The starting design is an antibody Fv that sits across the strands of a DUF3224 domain-containing protein from Nitrospirota.

Target sequence: MRFRRSIVPTVFLLVMSMGLFYEAEAKTVAAGHATVSWKGQGVIDDLGDGYRAFSGTITGTLLVKHLPEGSAPAQIHAGKIDCQAVFRISETNEERHTALCIVRAHEGKDLAYGEMRCAGKKHECKGEFTWVWGRGGFKGITGTTPYVGGIFIEDQKEGRIYGSAHWPEMTYSLP

Starting design: VH: EVQLVESGGGLVQPGGSLRLSCAASGFTVSNYQMHWVRQAPGKGLEWVGLIWPKFDFEIYDPKFQDRATISADNSKNTAYLQMNSLRAEDTAVYYCARLTKNFTLYWGQGTLVTVSS VL: DIQMTQSPSSLSASVGDRVTITCRASRDISDDLNWYQQKPGKAPKVLIYYADILAEGVPSRFSGSGSGTDYTLTISSLQPEDFATYYCLQNYLSVWTFGQGTKVEIK

The predicted pose of the binder on its target:
Amino acid sequence: MRFRRSIVPTVFLLVMSMGLFYEAEAKTVAAGHATVSWKGQGVIDDLGDGYRAFSGTITGTLLVKHLPEGSAPAQIHAGKIDCQAVFRISETNEERHTALCIVRAHEGKDLAYGEMRCAGKKHECKGEFTWVWGRGGFKGITGTTPYVGGIFIEDQKEGRIYGSAHWPEMTYSLP
Amino acid sequence: EVQLVESGGGLVQPGGSLRLSCAASGFTVSNYQMHWVRQAPGKGLEWVGLIWPKFDFEIYDPKFQDRATISADNSKNTAYLQMNSLRAEDTAVYYCARLTKNFTLYWGQGTLVTVSS
Amino acid sequence: DIQMTQSPSSLSASVGDRVTITCRASRDISDDLNWYQQKPGKAPKVLIYYADILAEGVPSRFSGSGSGTDYTLTISSLQPEDFATYYCLQNYLSVWTFGQGTKVEIK
């Protein structure tokens, strides 16, 4: 009787301890296919050897067109993206792009910071967008999502560029 | 002309606090990421954290997250670093820096904090 | 976070020497690497950004190279004003990290 009760309390305590340590884990959200139309303003420098570098700001609008079945309820439909960016651009060689971006959604109530990096050729850049920090509905946001973008130089002297970007399956994790 | 001037350094006792100021001119602090970096005497550079005041956005190195607070006052065009529970190893020159469009840091002159009994 | 291992920790060299300093990241940082120069009693000054782009006003004897996890700063012909400490900085992910530094001393 005592050994069985001692064993039961030990097993009960272990289960309770493990249960207390197994709180709800971070939930991955598949928000859908997202498209960004953007413009850039900055400086375009000729680096030689077929390379140019853009350094400046990017401003765009984000639209999420549909979500996978069973996705989380906190959805981005429309938003604004603002970035600082450095793009290494080449007609003949590999391009590399880096951008530090603020994504604002839900009339500015929900805000996330993320970092975009991609590489590619012929004006197509593939890579990832990494979610780093957020507030409101994005508090505790983490994770990465695939990214595809394209860039065109509108006016090299005035430092104007434009382009588009896609998140084919925009994903992130929330606590 | 862009300038960053740190102030508020000096001698503090262990267990005390510091509040450093970074007064900016030539740009609007709220529109930029403002970074704090420190350097102990004879040692390397150590990143503390940043603020982007326009978005109320802050990140810290985990080493400092429980005792450091970075803030800004837009009316004074000034960023701040508050650190509590100071130890001797917190003795350092503290720099503020602005993130440039090239993702580089533009540094102030630094201010020395000495933590000693 | 991303660790930056910089080597050597110090070196001695003469004016005119070619100097090479390396930085290794604990993961691929996609060329998001700066090089800074610091002279005694002064704040750091940027030399190179985005791994190999020379900052405005920096002499052409400085150059950067590398990709992925391995990056190099080269001074092609060391000048008296180049005796300083050099740092790499990764800015790939927020929580930026510096290398430990390389002190370049006169022989």
């Amino acid at each position: 009787m005592r050994f069985r009760r001692s064993i039961v309390p030990t097993v009960f305590l272990l289960v309770m301890s493990m249960g207390l340590f197994y709180e709800a884990e971070a939930k991955t959200v598949a928000a859908g296919h997202a498209t960004v139309s953007w413009k850039g303003q900055g400086v375009i420098d000729d680096l030689g050897d077929g390379y140019r570098a853009f350094s400046g700001t990017i401003t765009g609008t984000l639209l999420v067109k549909h979500l996978p079945e069973g996705s989380a309820p906190a959805q981005i439909h429309a938003g604004k993206i603002d970035c600082q960016a450095v793009f290494r651009i080449s007609e003949t060689n590999e391009e590399r792009h880096t951008a530090l971006c603020i994504v604002r959604a839900h009339e500015g109530k929900d805000l996330a910071y993320g970092e975009m990096r991609c590489a590619g050729k012929k004006h197509e850049c593939k890579g990832e967008f990494t979610w780093v920090w957020g507030r409101g509905g994005f508090k505790g946001i983490t994770g990465t999502t695939p990214y595809v973008g394209g860039i065109f130089i509108e006016d090299q002297k005035e430092g104007r560029i434009y382009g588009s970007a896609h998140w084919p399956e925009m994903t992130y994790s929330l606590p | 002309e862009v300038q960053l001037v740190e102030s508020g350094g000096g001698l503090v006792q262990p267990g005390g606090s510091l509040r450093l100021s970074c007064a900016a001119s030539g740009f609007t602090v709220s529109n930029y990421q403002m970074h704090w970096v420190r350097q102990a005497p004879g040692k390397g550079l150590e990143w503390v954290g940043l603020i982007w005041p326009k978005f109320d956005f802050e990140i810290y190195d985990p080493k400092f997250q429980d005792r450091a607070t970075i803030s800004a006052d837009n009316s004074k065009n000034t960023a701040y670093l508050q650190m509590n529970s100071l130890r001797a190893e917190d003795t350092a020159v503290y720099y503020c820096a602005r993130l440039t469009k090239n993702f580089t840091l533009y540094w102030g002159q630094g201010t020395l904090v000495t933590v000693s009994s | 976070d991303i660790q930056m291992t910089q080597s050597p920790s110090s070196l001695s060299a003469s004016v005119g020497d070619r100097v090479t300093i390396t930085c290794r990241a604990s993961r691929d940082i996609s060329d998001d690497l700066n090089w800074y120069q610091q002279k005694p009693g002064k704040a750091p000054k940027v030399l190179i950004y985005y791994a190999d782009i020379l900052a405005e006003g920096v002499p052409s004897r400085f150059s950067g190279s590398g990709s992925g996890t391995d990056y190099t700063l080269t001074i092609s012909s060391l000048q008296p004003e180049d005796f300083a400490t050099y740092y790499c900085l990764q800015n790939y992910l927020s929580v930026w990290t510096f290398g430990q530094g390389t002190k370049v001393e006169i022989k």

Every structure and binding call here comes from prediction, not measurement. HC and LC mark the antibody's heavy and light chains, each numbered sequentially, and unprefixed residues belong to the target.

The heavy chain supplies much of the hydrophobic contact. In CDR-H2, HC W52 and HC F55 lie against I102, and HC F57 against Y113 and W133. In CDR-H3, HC F103 covers Q84, A85, V86, T98 and L100. The light chain is more polar, with LC D31, LC D32 and LC D52 forming salt bridges to R96, R117 and R88, respectively.

## Candidate 1: LC L93Y

Here's my read on LC L93Y: probably a large loss in predicted affinity. This CDR-L3 leucine only grazes E115, R117 and T130, yet with tyrosine the model finds no reliable placement for the antibody. The larger ring may not fit, though there is no dependable structure to confirm that.

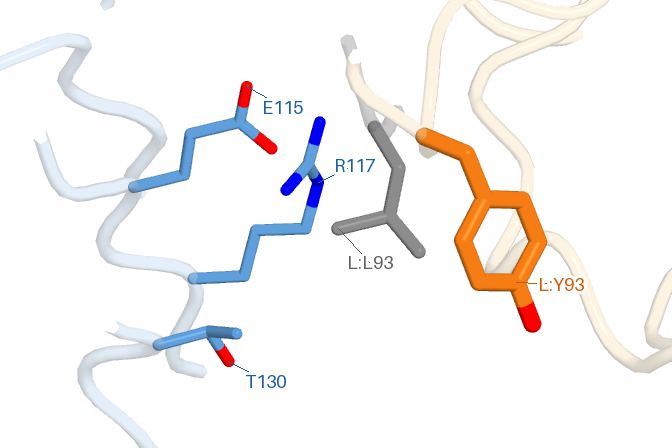
LC L93Y beside E115, R117 and T130, with the old side chain gray, the new one orange and target residues blue. These views use one predicted model apiece and draw its polar contacts as dashes; a bond that most other predictions lack is treated as absent in the text.

## Candidate 2: LC Y92N

LC Y92N is predicted to be binding-neutral. Like the tyrosine, asparagine rests against R117 and makes a backbone hydrogen bond to it. This CDR-L3 position apparently does not need a ring.

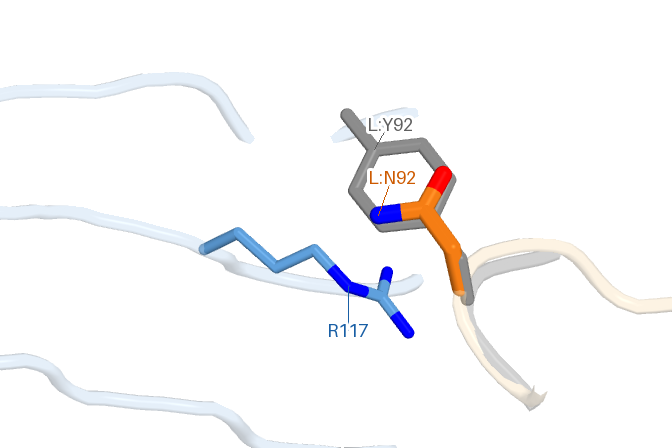
LC Y92N next to R117.

## Candidate 3: LC S30G

Modeling suggests that with LC S30G the binder retains its affinity. The CDR-L1 serine brushes R117, while glycine brushes R96. With so little contact, there seems to be little to lose.

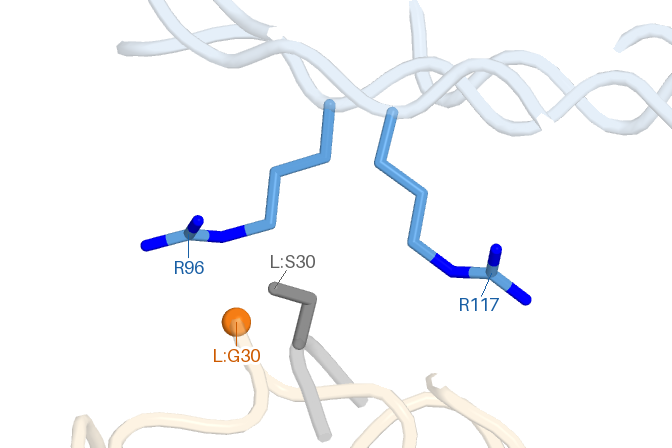
LC S30G with R96 and R117.

## Candidate 4: HC F57E + LC Y49R

Predicted binding after HC F57E + LC Y49R is far worse than that of the best design so far, and no trustworthy pose emerges. Glutamate puts a charge where phenylalanine met the rings of Y113 and W133, a plausible penalty. The framework residue LC Y49 has no consistent target contact beforehand, but arginine there adds positive charge to a chain facing several arginines. Either mutation could be responsible.

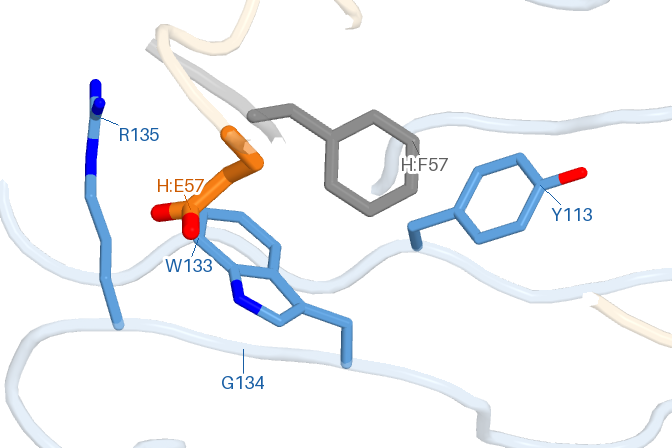
HC F57E, laid onto the earlier design's pose, with Y113, W133, G134 and R135.

## Candidate 5: LC D32L

My read on LC D32L is a steep drop in predicted affinity. The CDR-L1 aspartate forms a salt bridge with R117 and a hydrogen bond to T98. Leucine can make neither and merely leans on T98. The pose shifts, and hydrogen bonds from LC Y50 to T98 and LC N91 to R117 also disappear, suggesting that the aspartate anchors a wider polar network.

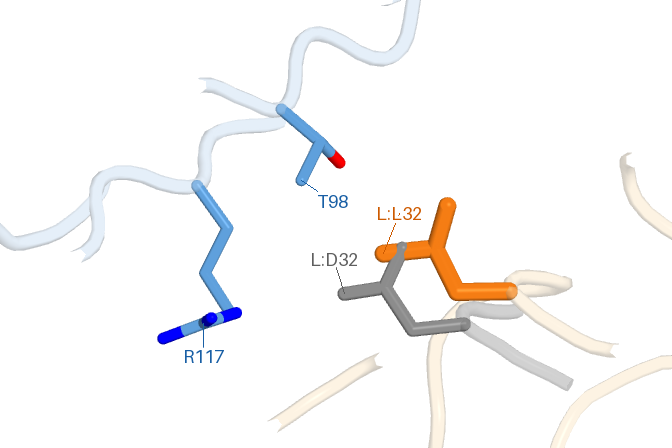
LC D32L with T98 and R117.

## Candidate 6: LC Y92R

LC Y92R comes out neutral for modeled binding. Arginine still lies against R117, but gives up the backbone hydrogen bond and brings like charges together. Elsewhere, HC W52 picks up Q84. The expected repulsion either matters little or is offset.

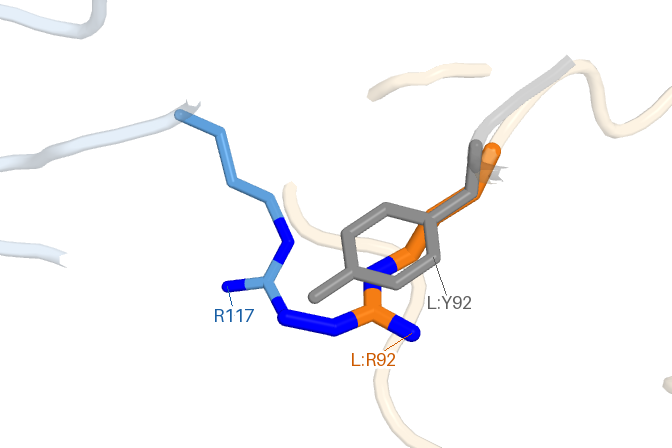
LC Y92R beside R117.

## Candidate 7: HC F55Y

Modeling suggests that the binder gains affinity with HC F55Y. Tyrosine preserves the phenylalanine's packing on I102 and backbone hydrogen bond to R135. The gains appear elsewhere: HC W52 reaches Q84 and Y113, and LC S30 hydrogen-bonds to R96. The added hydroxyl has no evident partner, so the benefit may come from subtly better seating. This becomes the best design so far.

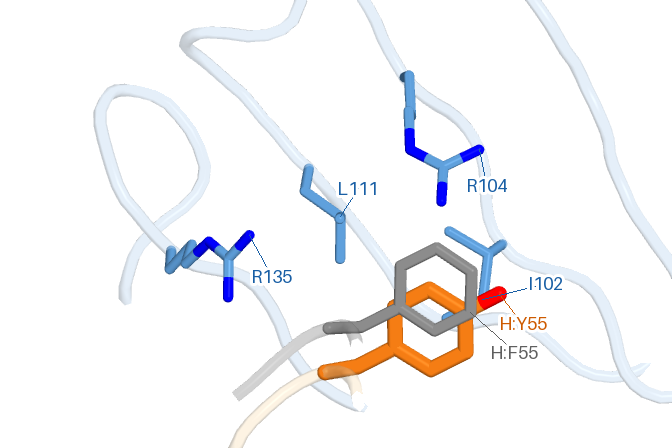
HC F55Y among I102, R104, L111 and R135.

## Candidate 8: LC Y92E

With LC Y92E, predicted binding is on par with the best design so far. Glutamate looks like a natural partner for R117, but it only packs there, forming no salt bridge and losing the backbone hydrogen bond. Hydrogen bonds from LC S30 to R96 and LC S94 to E115 also go. Opposite charges do not necessarily pair just because they are neighbors.

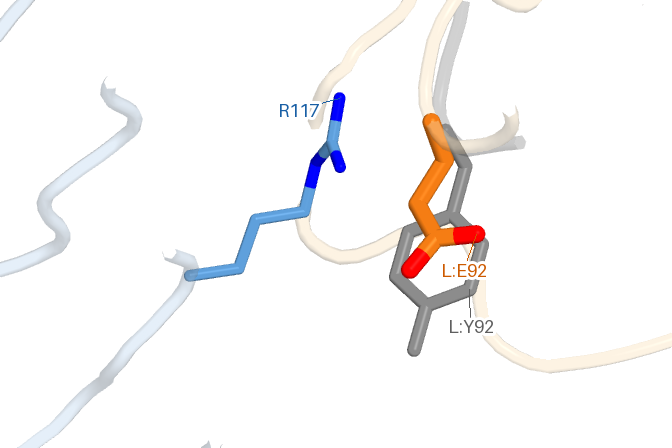
LC Y92E alongside R117.

## Candidate 9: HC Y55F + HC F57W

I read HC Y55F + HC F57W as a large predicted loss in affinity. The restored phenylalanine keeps its I102 and R135 contacts and adds R104, while tryptophan still meets Y113 and W133. However, the pose moves, separating HC W52 from Q84 and LC S30 from R96, and breaking a salt bridge that LC D31 has to R88 in the best design so far. Undoing HC F55Y presumably costs something, and tryptophan's bulk may add to it.

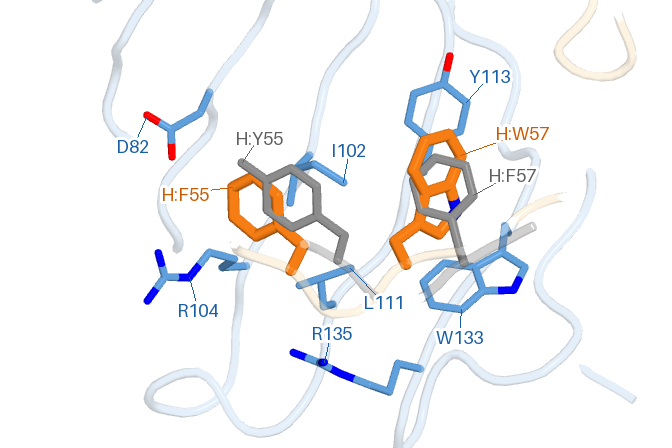
HC Y55F + HC F57W with D82, I102, R104, L111, Y113, W133 and R135.

## Candidate 10: HC Y55M

HC Y55M is a loss for predicted binding. Methionine keeps I102 and adds D82, but the backbone hydrogen bond switches from R135 to R104 as the antibody shifts. HC D56 now pairs with R135 and HC F57 reaches I102, while HC W52 loses Y113, LC S30 loses R96 and LC D31 loses R88. A flexible side chain may hold the loop less well than tyrosine does.

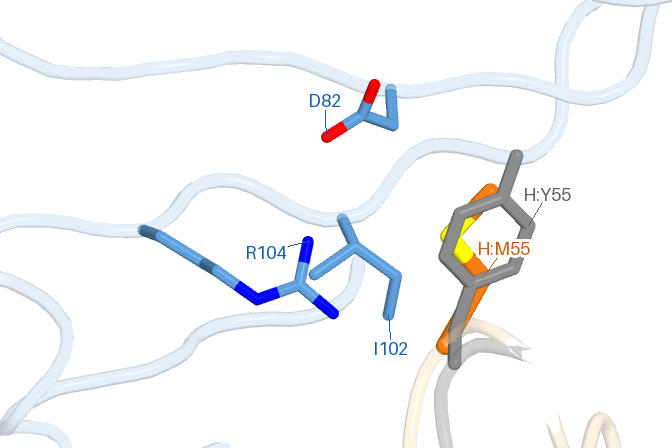
HC Y55M with D82, I102 and R104, the old binder laid onto the new pose.

## Candidate 11: HC N31R + HC Q33P

Modeling suggests that affinity falls with HC N31R + HC Q33P. Both CDR-H1 positions are peripheral. The asparagine skims Q84, and its arginine replacement finds no lasting contact. The glutamine skims L100 and Y113, whereas proline just reaches Q84. HC D56 gains a backbone hydrogen bond to R135, but HC W52 loses Y113, LC S30 loses R96 and LC D31 loses R88. Proline could distort the loop, though the two effects cannot be separated.

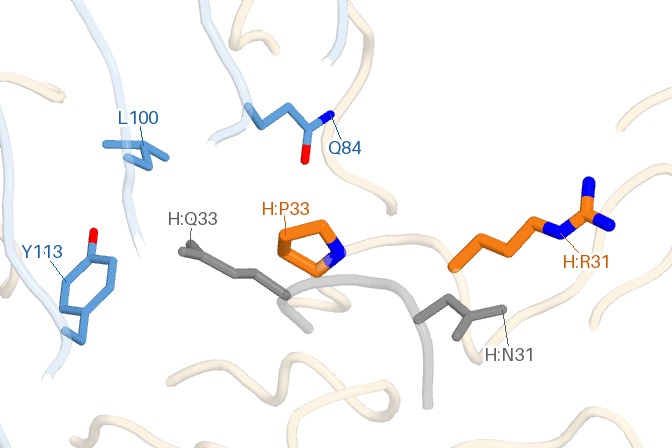
HC N31R + HC Q33P near Q84, L100 and Y113.

## Candidate 12: HC F57M + HC N102D

Predicted binding after HC F57M + HC N102D is far better than that of the best design so far. Methionine takes over the packing on Y113 and W133, and the CDR-H3 aspartate keeps the asparagine's hydrogen bond to S55. HC W52 gains contact with I102, and LC Y50 with F87.

These modest changes do not explain so large a gain. Methionine may mold to the aromatic pair, or extra negative charge may suit this arginine-rich face. Neither mutation is tested alone, and both carry forward.

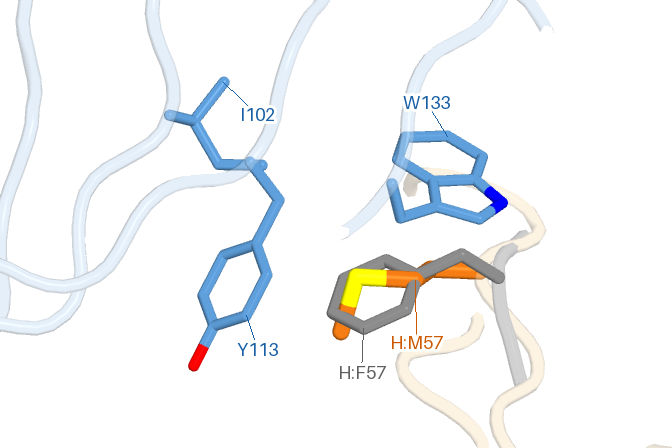
HC F57M with I102, Y113 and W133.

## Candidate 13: LC Y50R + LC Y92F

My read on LC Y50R + LC Y92F is probably no real difference in predicted affinity. The CDR-L2 tyrosine touches V86, F87, R88, R96 and T98 and hydrogen-bonds along R96 to T98. Arginine keeps only the V86 packing and the backbone bond to R88, adding a hydrogen bond to V86's backbone. LC F92 preserves the R117 contacts, while LC D31 loses its bridge to R88. The thinner contacts do not account for the tie.

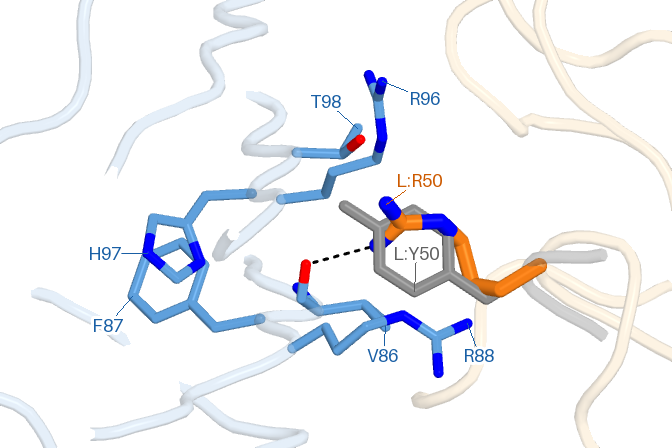
LC Y50R with V86, F87, R88, R96, H97 and T98.

## Candidate 14: HC F103L

HC F103L is a predicted gain for binding. Leucine holds on to Q84, A85, V86 and L100 but lets go of T98. HC K101 now packs against V43, while LC Y50 leaves F87. A smaller, branched hydrophobe may let CDR-H3 settle more comfortably on the strands. This is the new best design so far.

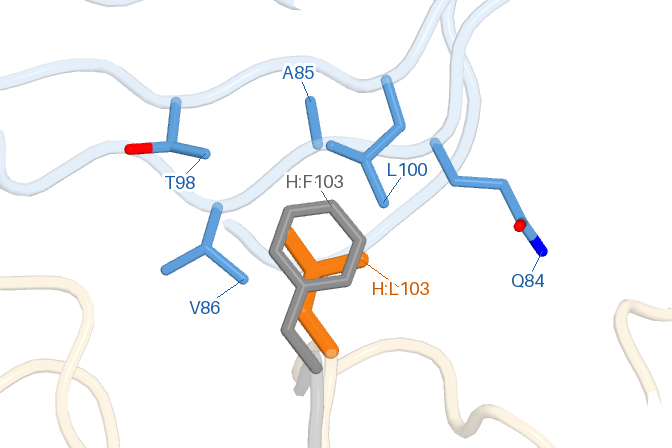
HC F103L with Q84, A85, V86, T98 and L100.

## Candidate 15: LC D31E

Modeling suggests that affinity holds steady with LC D31E. Both acids bridge R88 and R96 and pack against R96. The long, flexible arginines can probably accommodate the extra methylene, and the aspartate stays.

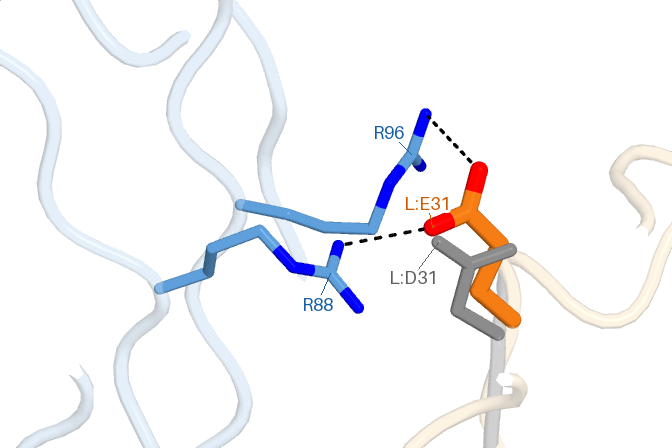
LC D31E with R88 and R96.

## What this target wants

The best design overall is candidate 14, carrying HC F55Y + HC F57M + HC N102D + HC F103L. It has a confidently modeled interface and far better predicted binding than the start.

Final design: VH: EVQLVESGGGLVQPGGSLRLSCAASGFTVSNYQMHWVRQAPGKGLEWVGLIWPKYDMEIYDPKFQDRATISADNSKNTAYLQMNSLRAEDTAVYYCARLTKDLTLYWGQGTLVTVSS VL: DIQMTQSPSSLSASVGDRVTITCRASRDISDDLNWYQQKPGKAPKVLIYYADILAEGVPSRFSGSGSGTDYTLTISSLQPEDFATYYCLQNYLSVWTFGQGTKVEIK

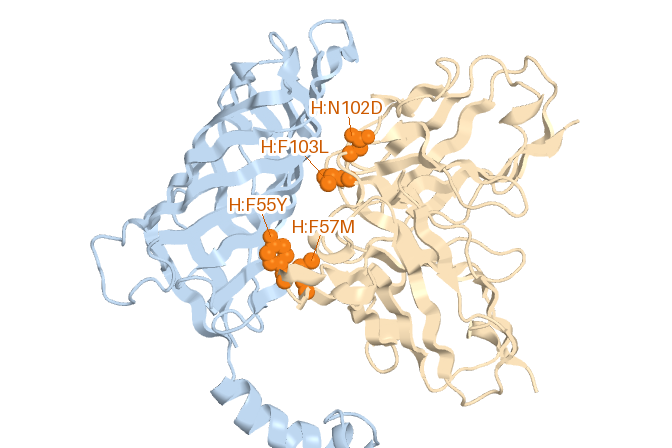
The final complex, with the target pale blue, the binder pale orange and side chains that differ from the start as orange spheres.

The predictions favor well-fitted hydrophobic packing from the heavy chain. HC W52 and HC Y55 cover I102, with tyrosine preferred over phenylalanine or methionine at HC 55. Leucine beats phenylalanine at HC 103, over Q84 to V86 and L100. HC M57 against Y113 and W133 and HC D102 at S55 are supported as a pair.

On the light chain, they favor acids that reach the arginines: LC D32 at R117 and T98, and either aspartate or glutamate at LC 31 for R88 and R96. LC D52 also pairs with R88, though it goes untested. LC 92 tolerates varied side chains with no predicted gain.

The modeled changes to avoid are a hydrophobic leucine at LC 32 and a bulky tyrosine at LC 93. Glutamate or tryptophan at HC 57 and the arginine and proline in CDR-H1 also warrant caution, although each appears only in a double mutation.